Editing a minibinder against a Dps family protein, step by step

The starting design is a helical minibinder of 75 residues that rests its second and third helices against a DNA-binding ferritin-like protein (Dps family) from Leifsonia shinshuensis. Every structure and every change in binding described here is computed, not measured.

The target sequence, which may be one domain of the protein: MPSTNPHAAKHGRLPEPYDTTMRAVLRYVTKTGPSDDARRLRMVDDLADLFAQAAADRTPIHRLLGDPVEFADDFKANYGAESRIVREQRRLVSAVAAVASEEREAAGTPPG

The starting binder: MTLVERYEETYDRLVDVYEEAGSERLYLPYNLVADYAEMMYEEYEADPSEEAENDLKQAIRDMRVLIAALEAELA

The two are predicted to dock like this:
């Protein structure tokens, strides 16, 4: 029985070194990307377009990315993603705010 | 159903719906979403940590979102 899924996927692959590079960036931005379903799909679609254009233009990888982590973080930020550090900072701020609010209510305005 | 079974079922469904829709617009997103899911499956099978489990669950969700988009094109 013929299967078209492997054949269809293979027809869309970019020439090297673009395909390998795109997949590495894909892994990073998807693991650390936004939570919104539509934004995640748009991000993947835009990543594909960006690398397809770079391959067509033969843009050297080092010029395309510069620093790969900075490139990927800047790229995914367009879709509402934030770095893990920023997320953890926000969690810390939120956790302390909740404790502070609880402390004010518990010890706060003595009925008077 | 196990997480691996969910991955396999969803992946097969994505392939089937993509082939039926024949979407030129979603061709590259389809390849990338499927590739990411394969990456997460391989990482989960190699080391089924909590992080790998959560990543594979997200990859399955991403496939389901794409399935819905493809089904909308068939309507």
């Amino acid at each position: 029985m013929p299967s078209t899924n492997p054949h269809a996927a293979k027809h869309g692959r970019l020439p090297e070194p673009y395909d390998t590079t795109m997949r590495a960036v894909l892994r990073y931005v998807t693991k650390t990307g936004p939570s919104d379903d539509a934004r995640r799909l748009r991000m993947v679609d835009d990543l594909a377009d960006l690398f397809a254009q770079a391959a067509a233009d033969r843009t050297p990888i080092h010029r395309l990315l510069g620093d790969p982590v900075e490139f990927a973080d800047d790229f995914k930020a367009n879709y509402g993603a934030e770095s893990r550090i920023v997320r953890e900072q926000r969690r810390l701020v939120s956790a302390v705010a909740a404790v502070a609010s609880e402390e004010r209510e518990a010890a706060g305005t003595p009925p008077g | 159903m196990t997480l691996v079974e969910r991955y396999e079922e969803t992946y097969d469904r994505l392939v089937d719906v993509y082939e039926e829709a024949g979407s030129e617009r979603l061709y590259l997103p389809y390849n990338l979403v499927a590739d990411y899911a394969e990456m997460m499956y391989e990482e989960y099978e190699a080391d089924p940590s909590e992080e790998a489990e959560n990543d594979l669950k997200q990859a399955i969700r991403d496939m389901r979102v794409l399935i819905a988009a493809l089904e909308a094109e068939l309507a």

On binder helix 2, Leu28 and Leu32 cover a nonpolar patch made of target Met22, Leu26, Val44 and Ala48, and Tyr36 lies along target Leu26, Arg27, Thr30 and Lys31. Binder Tyr27 hydrogen-bonds to the backbone of Gly12 in a target loop. Salt bridges surround the patch: binder Asp35, Glu43, Asp55 and Asp62 meet target Arg23, Arg27, Lys31 and Arg40, while binder Arg61 pairs with target Asp37. Each step edits the best design so far, called the template, and is compared with it.

The first step is M40Y. Predicted outcome: a large loss of affinity. Binder Met40, on helix 2, rests against target Lys31. Tyrosine keeps that contact and adds hydrogen bonds to target Thr30 and the Lys31 backbone, but binder Tyr36, one turn away, loses its packing against target Arg27 and Lys31. The rigid ring may crowd its neighbour, costing more than the new bonds repay. Met40 stays.

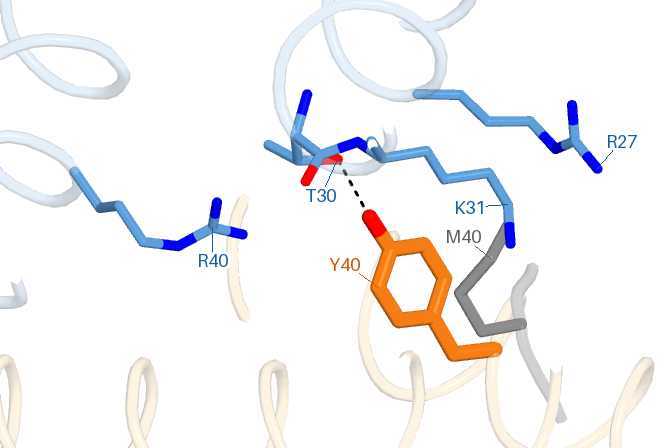
M40Y beside target Arg27, Thr30, Lys31 and Arg40, with the old side chain in gray, the new one in orange and target residues in blue. In every panel, a dashed line is a polar contact in that particular model; the text follows the consensus of the predictions, so the two can differ.

Against the target, M39Q+V65I is predicted to make a worse binder. On helix 2, Met39 lies across target Arg23 and Arg27, whereas glutamine only grazes Arg27. On helix 3, isoleucine keeps the contact of Val65 with target Asp37 and also reaches Leu41. Other contacts come and go, and binder Tyr27 loses its hydrogen bond to the target loop. Giving up the methionine's packing may be the cost, but the two edits cannot be separated, and neither is kept.

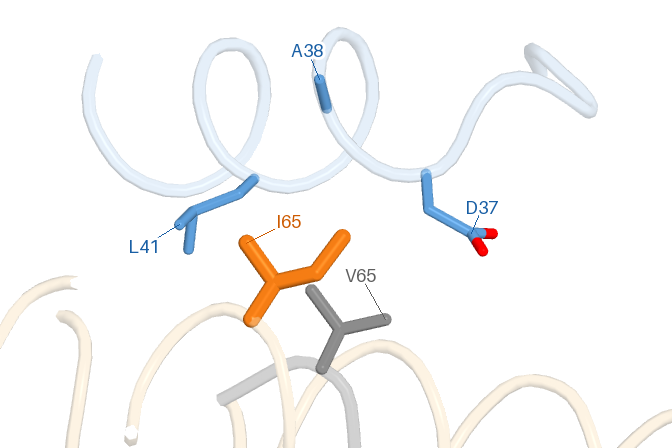
V65I with target Asp37, Ala38 and Leu41.

Predicted binding with V33I improves. Binder Val33, on helix 2, hardly reaches target Val44, while isoleucine, one carbon larger, settles against it. The pose shifts, bringing binder Pro29 onto target Ala48 and giving up some packing on target Arg23 and Lys31. Filling a small nonpolar gap probably outweighs those losses. V33I joins the template.

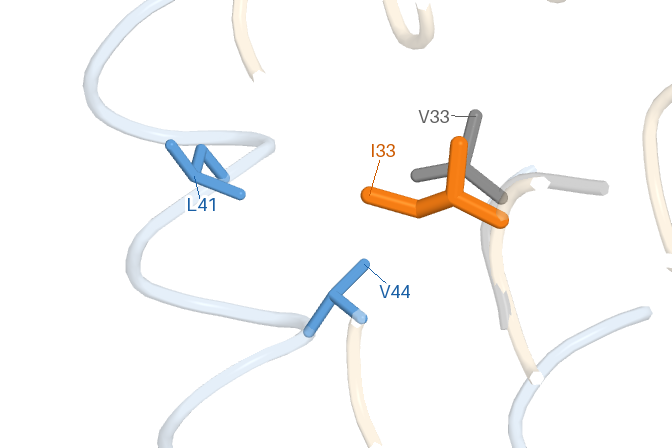
V33I with target Leu41 and Val44.

When N31Q is introduced, the modelled complex is about as tight as before. In the template, Asn31 on helix 2 touches target Gly12 and hydrogen-bonds to its backbone. The longer glutamine only brushes target Gly12 and Arg23. A hydrogen bond to a loop may be worth little when water can take its place. The template does not change.

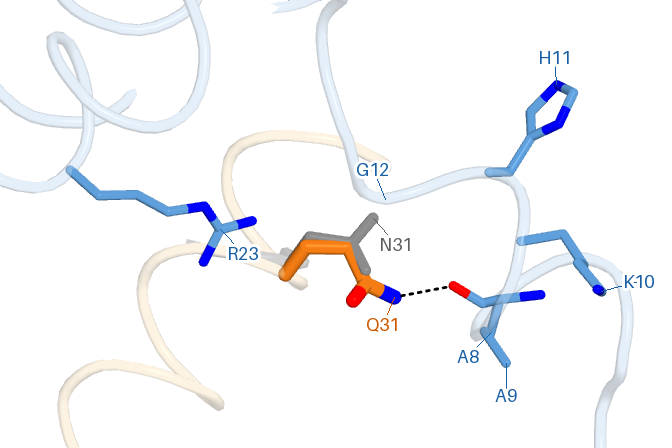
N31Q with the target stretch from Ala8 to Gly12, and Arg23.

If the binder undergoes E42K, its complex with the target is expected to form more readily. Neither glutamate nor lysine at this helix 2 position makes a lasting contact with the target, and the one change elsewhere is that binder Met39 leaves target Arg27. The contacts do not explain the gain. E42K is carried forward with V33I.

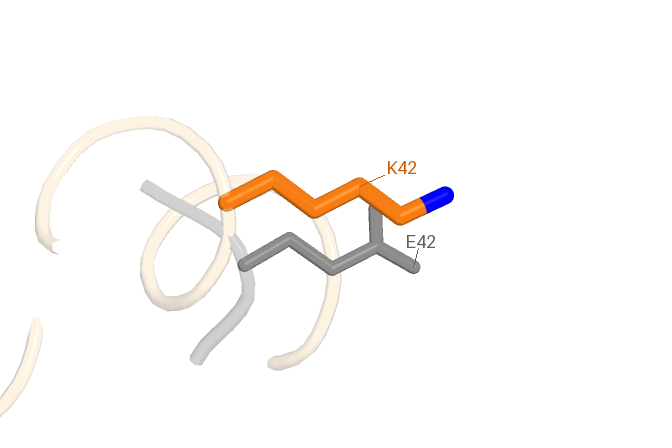
E42K, with no target residue near enough to be drawn.

Compared with the template, the predicted binding outcome for L32W+D35N is a loss. Binder Leu32 sits among target Met22, Arg23, Leu26 and Val44. Tryptophan leaves Met22, reaches target Arg27 and hydrogen-bonds to Thr30, while neutral Asn35 gives up the salt bridge to Arg23. The pose shifts, and binder Ile33 comes off target Val44. Excess bulk, the missing charge or both could be responsible, and the pair is dropped.

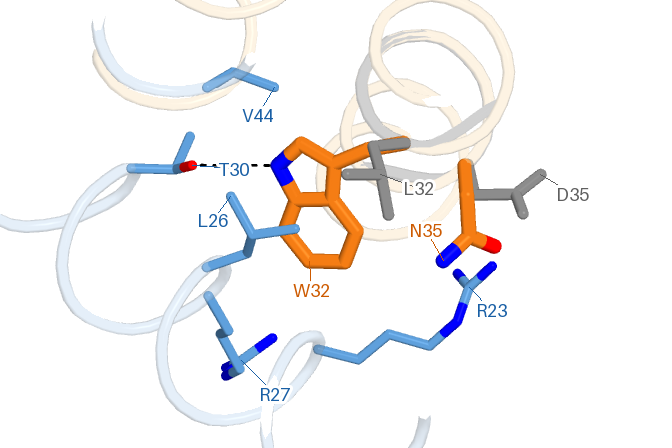
L32W+D35N, with the old binder laid onto the new pose, beside target Arg23, Leu26, Arg27, Thr30 and Val44.

The next step is L32P+A69D. Predicted outcome: a large loss of affinity. Proline at binder position 32 touches target Leu26, Val44 and Ala48 but no longer Met22 or Arg23. On helix 3, Ala69 skims target Leu41, whereas aspartate finds no stable partner. The binder takes a different pose altogether. Proline lacks the backbone hydrogen that a helix needs, which makes it a likely culprit, though a charge placed near a leucine could also hurt. Neither edit is kept.

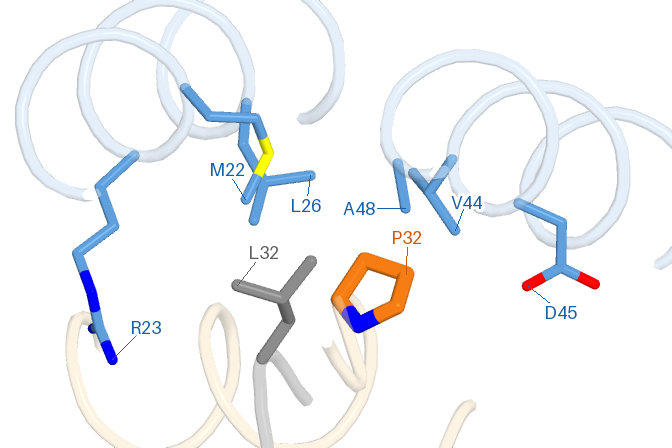
L32P with target Met22, Arg23, Leu26, Val44, Asp45 and Ala48.

Computed binding with D62E worsens sharply. Binder Asp62, on helix 3, forms a salt bridge with target Arg40 while lying near the like charge of target Asp37. Glutamate keeps the bridge, packs against Arg40 and escapes the like charge, and new contacts appear elsewhere. All of this looks favorable, so the contacts do not account for the result. Even an edit that preserves charge can be costly, and Asp62 stays.

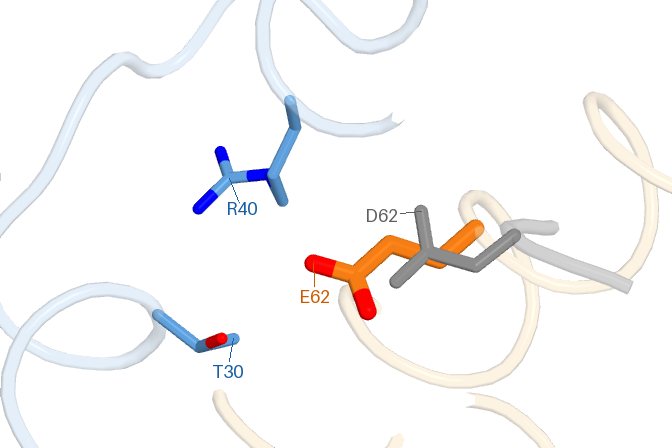
D62E with target Thr30 and Arg40.

When D35P is introduced, the complex is predicted to be much weaker. Binder Asp35 pairs with target Arg23, which proline scarcely touches. The backbone of binder Asn31 picks up a hydrogen bond to that arginine, but binder Leu28 loses target Met22. The edit probably does harm in two ways, by removing a salt bridge and by straining the middle of helix 2. It is discarded.

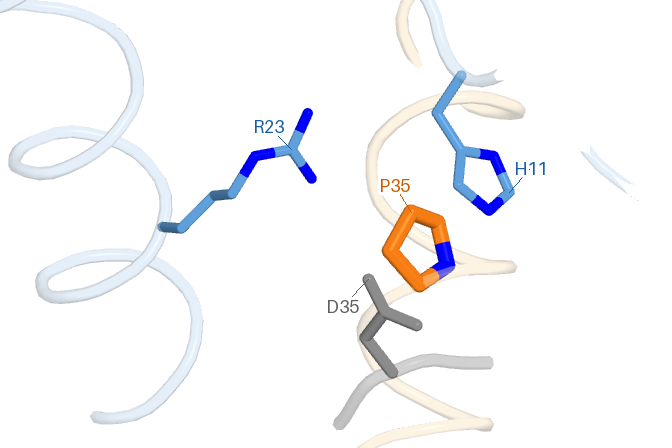
D35P with target His11 and Arg23.

If the binder undergoes Y36H+D55N, its complex is expected to form far less readily. Binder Tyr36 lies against target Arg27 and Thr30, and the smaller histidine keeps Arg27 but trades the packing on Thr30 for a hydrogen bond. On helix 3, Asn55 still touches target Lys31 but cannot make the aspartate's salt bridge, and binder Glu43 pairs with that lysine instead. Either the smaller ring or the lost charge may matter. The template keeps both original residues.

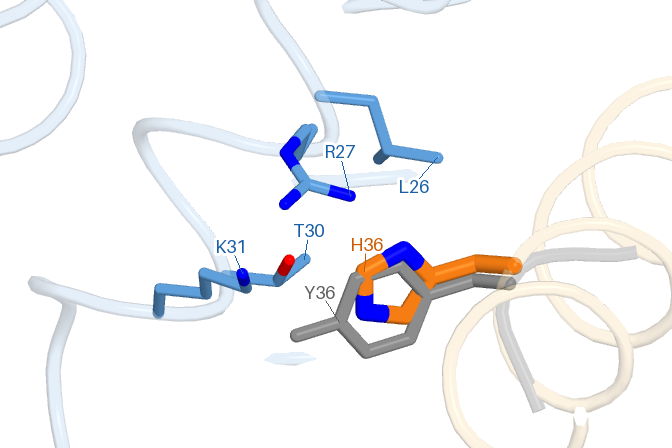
Y36H with target Leu26, Arg27, Thr30 and Lys31.

Set against the template, the predicted binding outcome for I33L is a wash. Leucine at binder position 33 meets target Val44 just as isoleucine does. Taken with the earlier valine, this suggests that the position needs enough nonpolar reach and cares little about where the side chain branches. Ile33 remains.

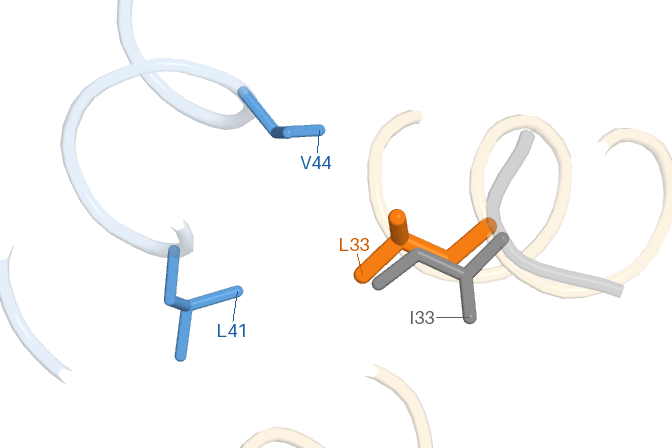
I33L with target Leu41 and Val44.

Next comes E43N. Predicted outcome: a large loss of affinity. Binder Glu43, late in helix 2, forms a salt bridge with target Arg27, while the shorter, neutral asparagine holds no contact with the target. Binder Met40 also slips off target Lys31. A new bridge from binder Glu51 to that lysine apparently cannot make up for leaving Arg27 without its partner. Glu43 is retained.

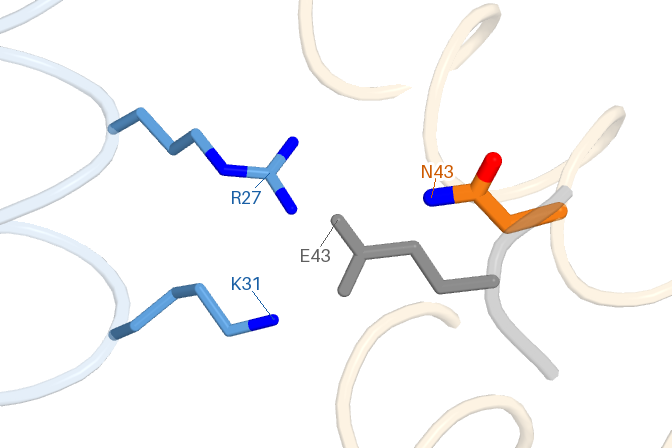
E43N with target Arg27 and Lys31.

Against the target, E24A makes for an essentially unchanged binder in the prediction. Position 24 lies in a binder loop, and neither side chain engages the target in a lasting way. Unlike Glu43, this acid has no salt bridge to the target to lose, which is probably why it is dispensable. The edit is not carried forward.

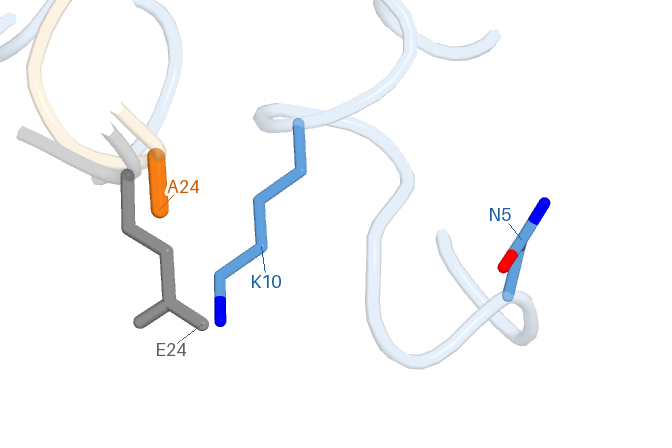
E24A with target Asn5 and Lys10.

Predicted binding with Y27F holds. In this comparison binder Tyr27, near the start of helix 2, rests on target Ala9, and phenylalanine spreads along Ala9, Lys10, His11 and Gly12. The broader contact brings no clear benefit, which suggests that either aromatic ring serves against this loop. The template keeps Tyr27.

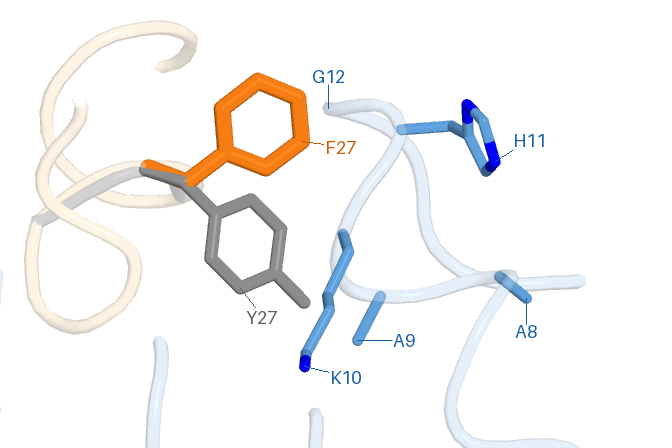
Y27F with target Ala8, Ala9, Lys10, His11 and Gly12.

When N31Q+Q58M is introduced, the modelled complex is tighter. Binder Gln31 exchanges the asparagine's packing on target Gly12 for glancing contacts with that loop and Arg23. On helix 3, Met58 lies against target Arg40 as Gln58 does, and its nonpolar chain may better suit the arginine's carbon stem. Binder Arg61 gains a hydrogen bond to the backbone of target Ser35, and binder Asp62 is no longer close to target Asp37. Since N31Q alone is neutral on an earlier template, Q58M is the likelier source of the gain, although it is not tested alone. Both edits join the template.

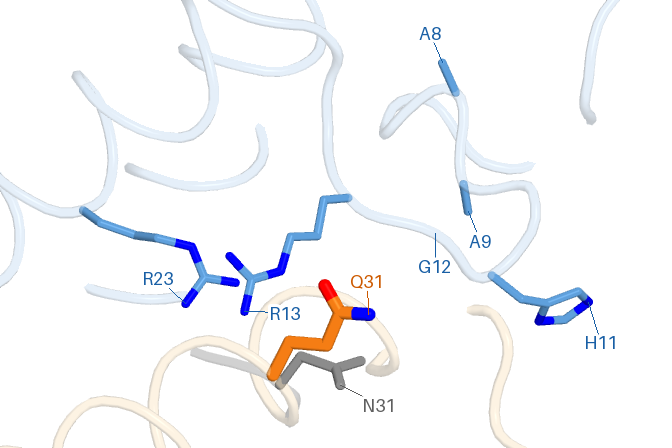
N31Q with target Ala8, Ala9, His11, Gly12, Arg13 and Arg23.

If the binder undergoes R61Y, its complex is expected to form much less readily. Binder Arg61, on helix 3, packs against target Asp37, forms a salt bridge with it and hydrogen-bonds to the Ser35 backbone. Tyrosine preserves only the packing. The pose shifts, binder Val65 leaves Asp37, and binder Tyr27 loses its hydrogen bond to target Gly12. The arginine's charge and hydrogen bonding seem to anchor this side of the interface, and Arg61 stays.

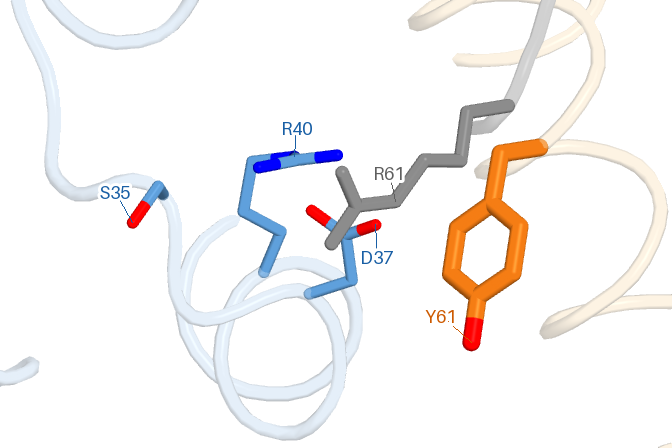
R61Y with target Ser35, Asp37 and Arg40.

The best design overall carries N31Q+V33I+E42K+Q58M. It is predicted to bind far better than the starting design, and its interface is modelled with confidence.

Its sequence: MTLVERYEETYDRLVDVYEEAGSERLYLPYQLIADYAEMMYKEYEADPSEEAENDLKMAIRDMRVLIAALEAELA

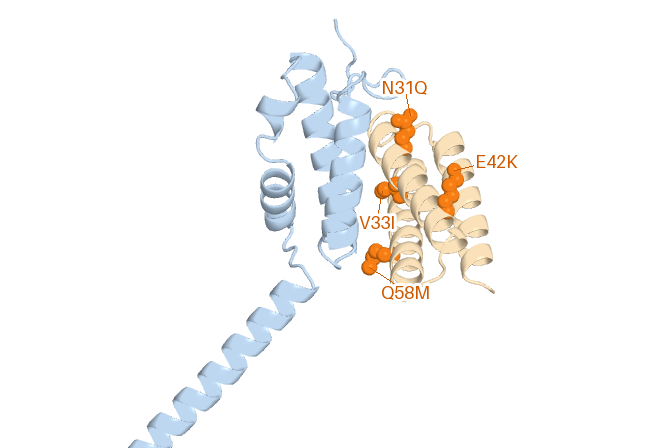
The whole final complex, with the target in pale blue, the binder in pale orange and the side chains that differ from the start as orange spheres.

For this target, the predictions favor a binder with a nonpolar centre of medium-sized side chains on an unbroken helix 2. Binder Leu28 and Leu32 cover the patch around target Met22 and Leu26, and isoleucine or leucine at position 33 reaches target Val44. Around them, the best design places Tyr36 against target Arg27 and Thr30, Met40 against Lys31 and Met58 against Arg40. Binder position 27 accepts tyrosine or phenylalanine, position 31 either amide, and position 24 glutamate or alanine. Lysine is favored over glutamate at position 42, for reasons the contacts do not reveal.

The predictions also favor keeping the surrounding charges paired: binder Asp35 with target Arg13 and Arg23, Glu43 with target Arg27, Asp55 with target Lys31, Asp62 with target Arg40, and Arg61 with target Asp37. They argue against removing these charges, lengthening Asp62 to glutamate, putting proline in the middle of helix 2 or placing tyrosine at position 40. Tryptophan at binder position 32, histidine at 36, glutamine at 39, isoleucine at 65 and aspartate at 69 also call for caution, though each is disfavored only as part of a pair.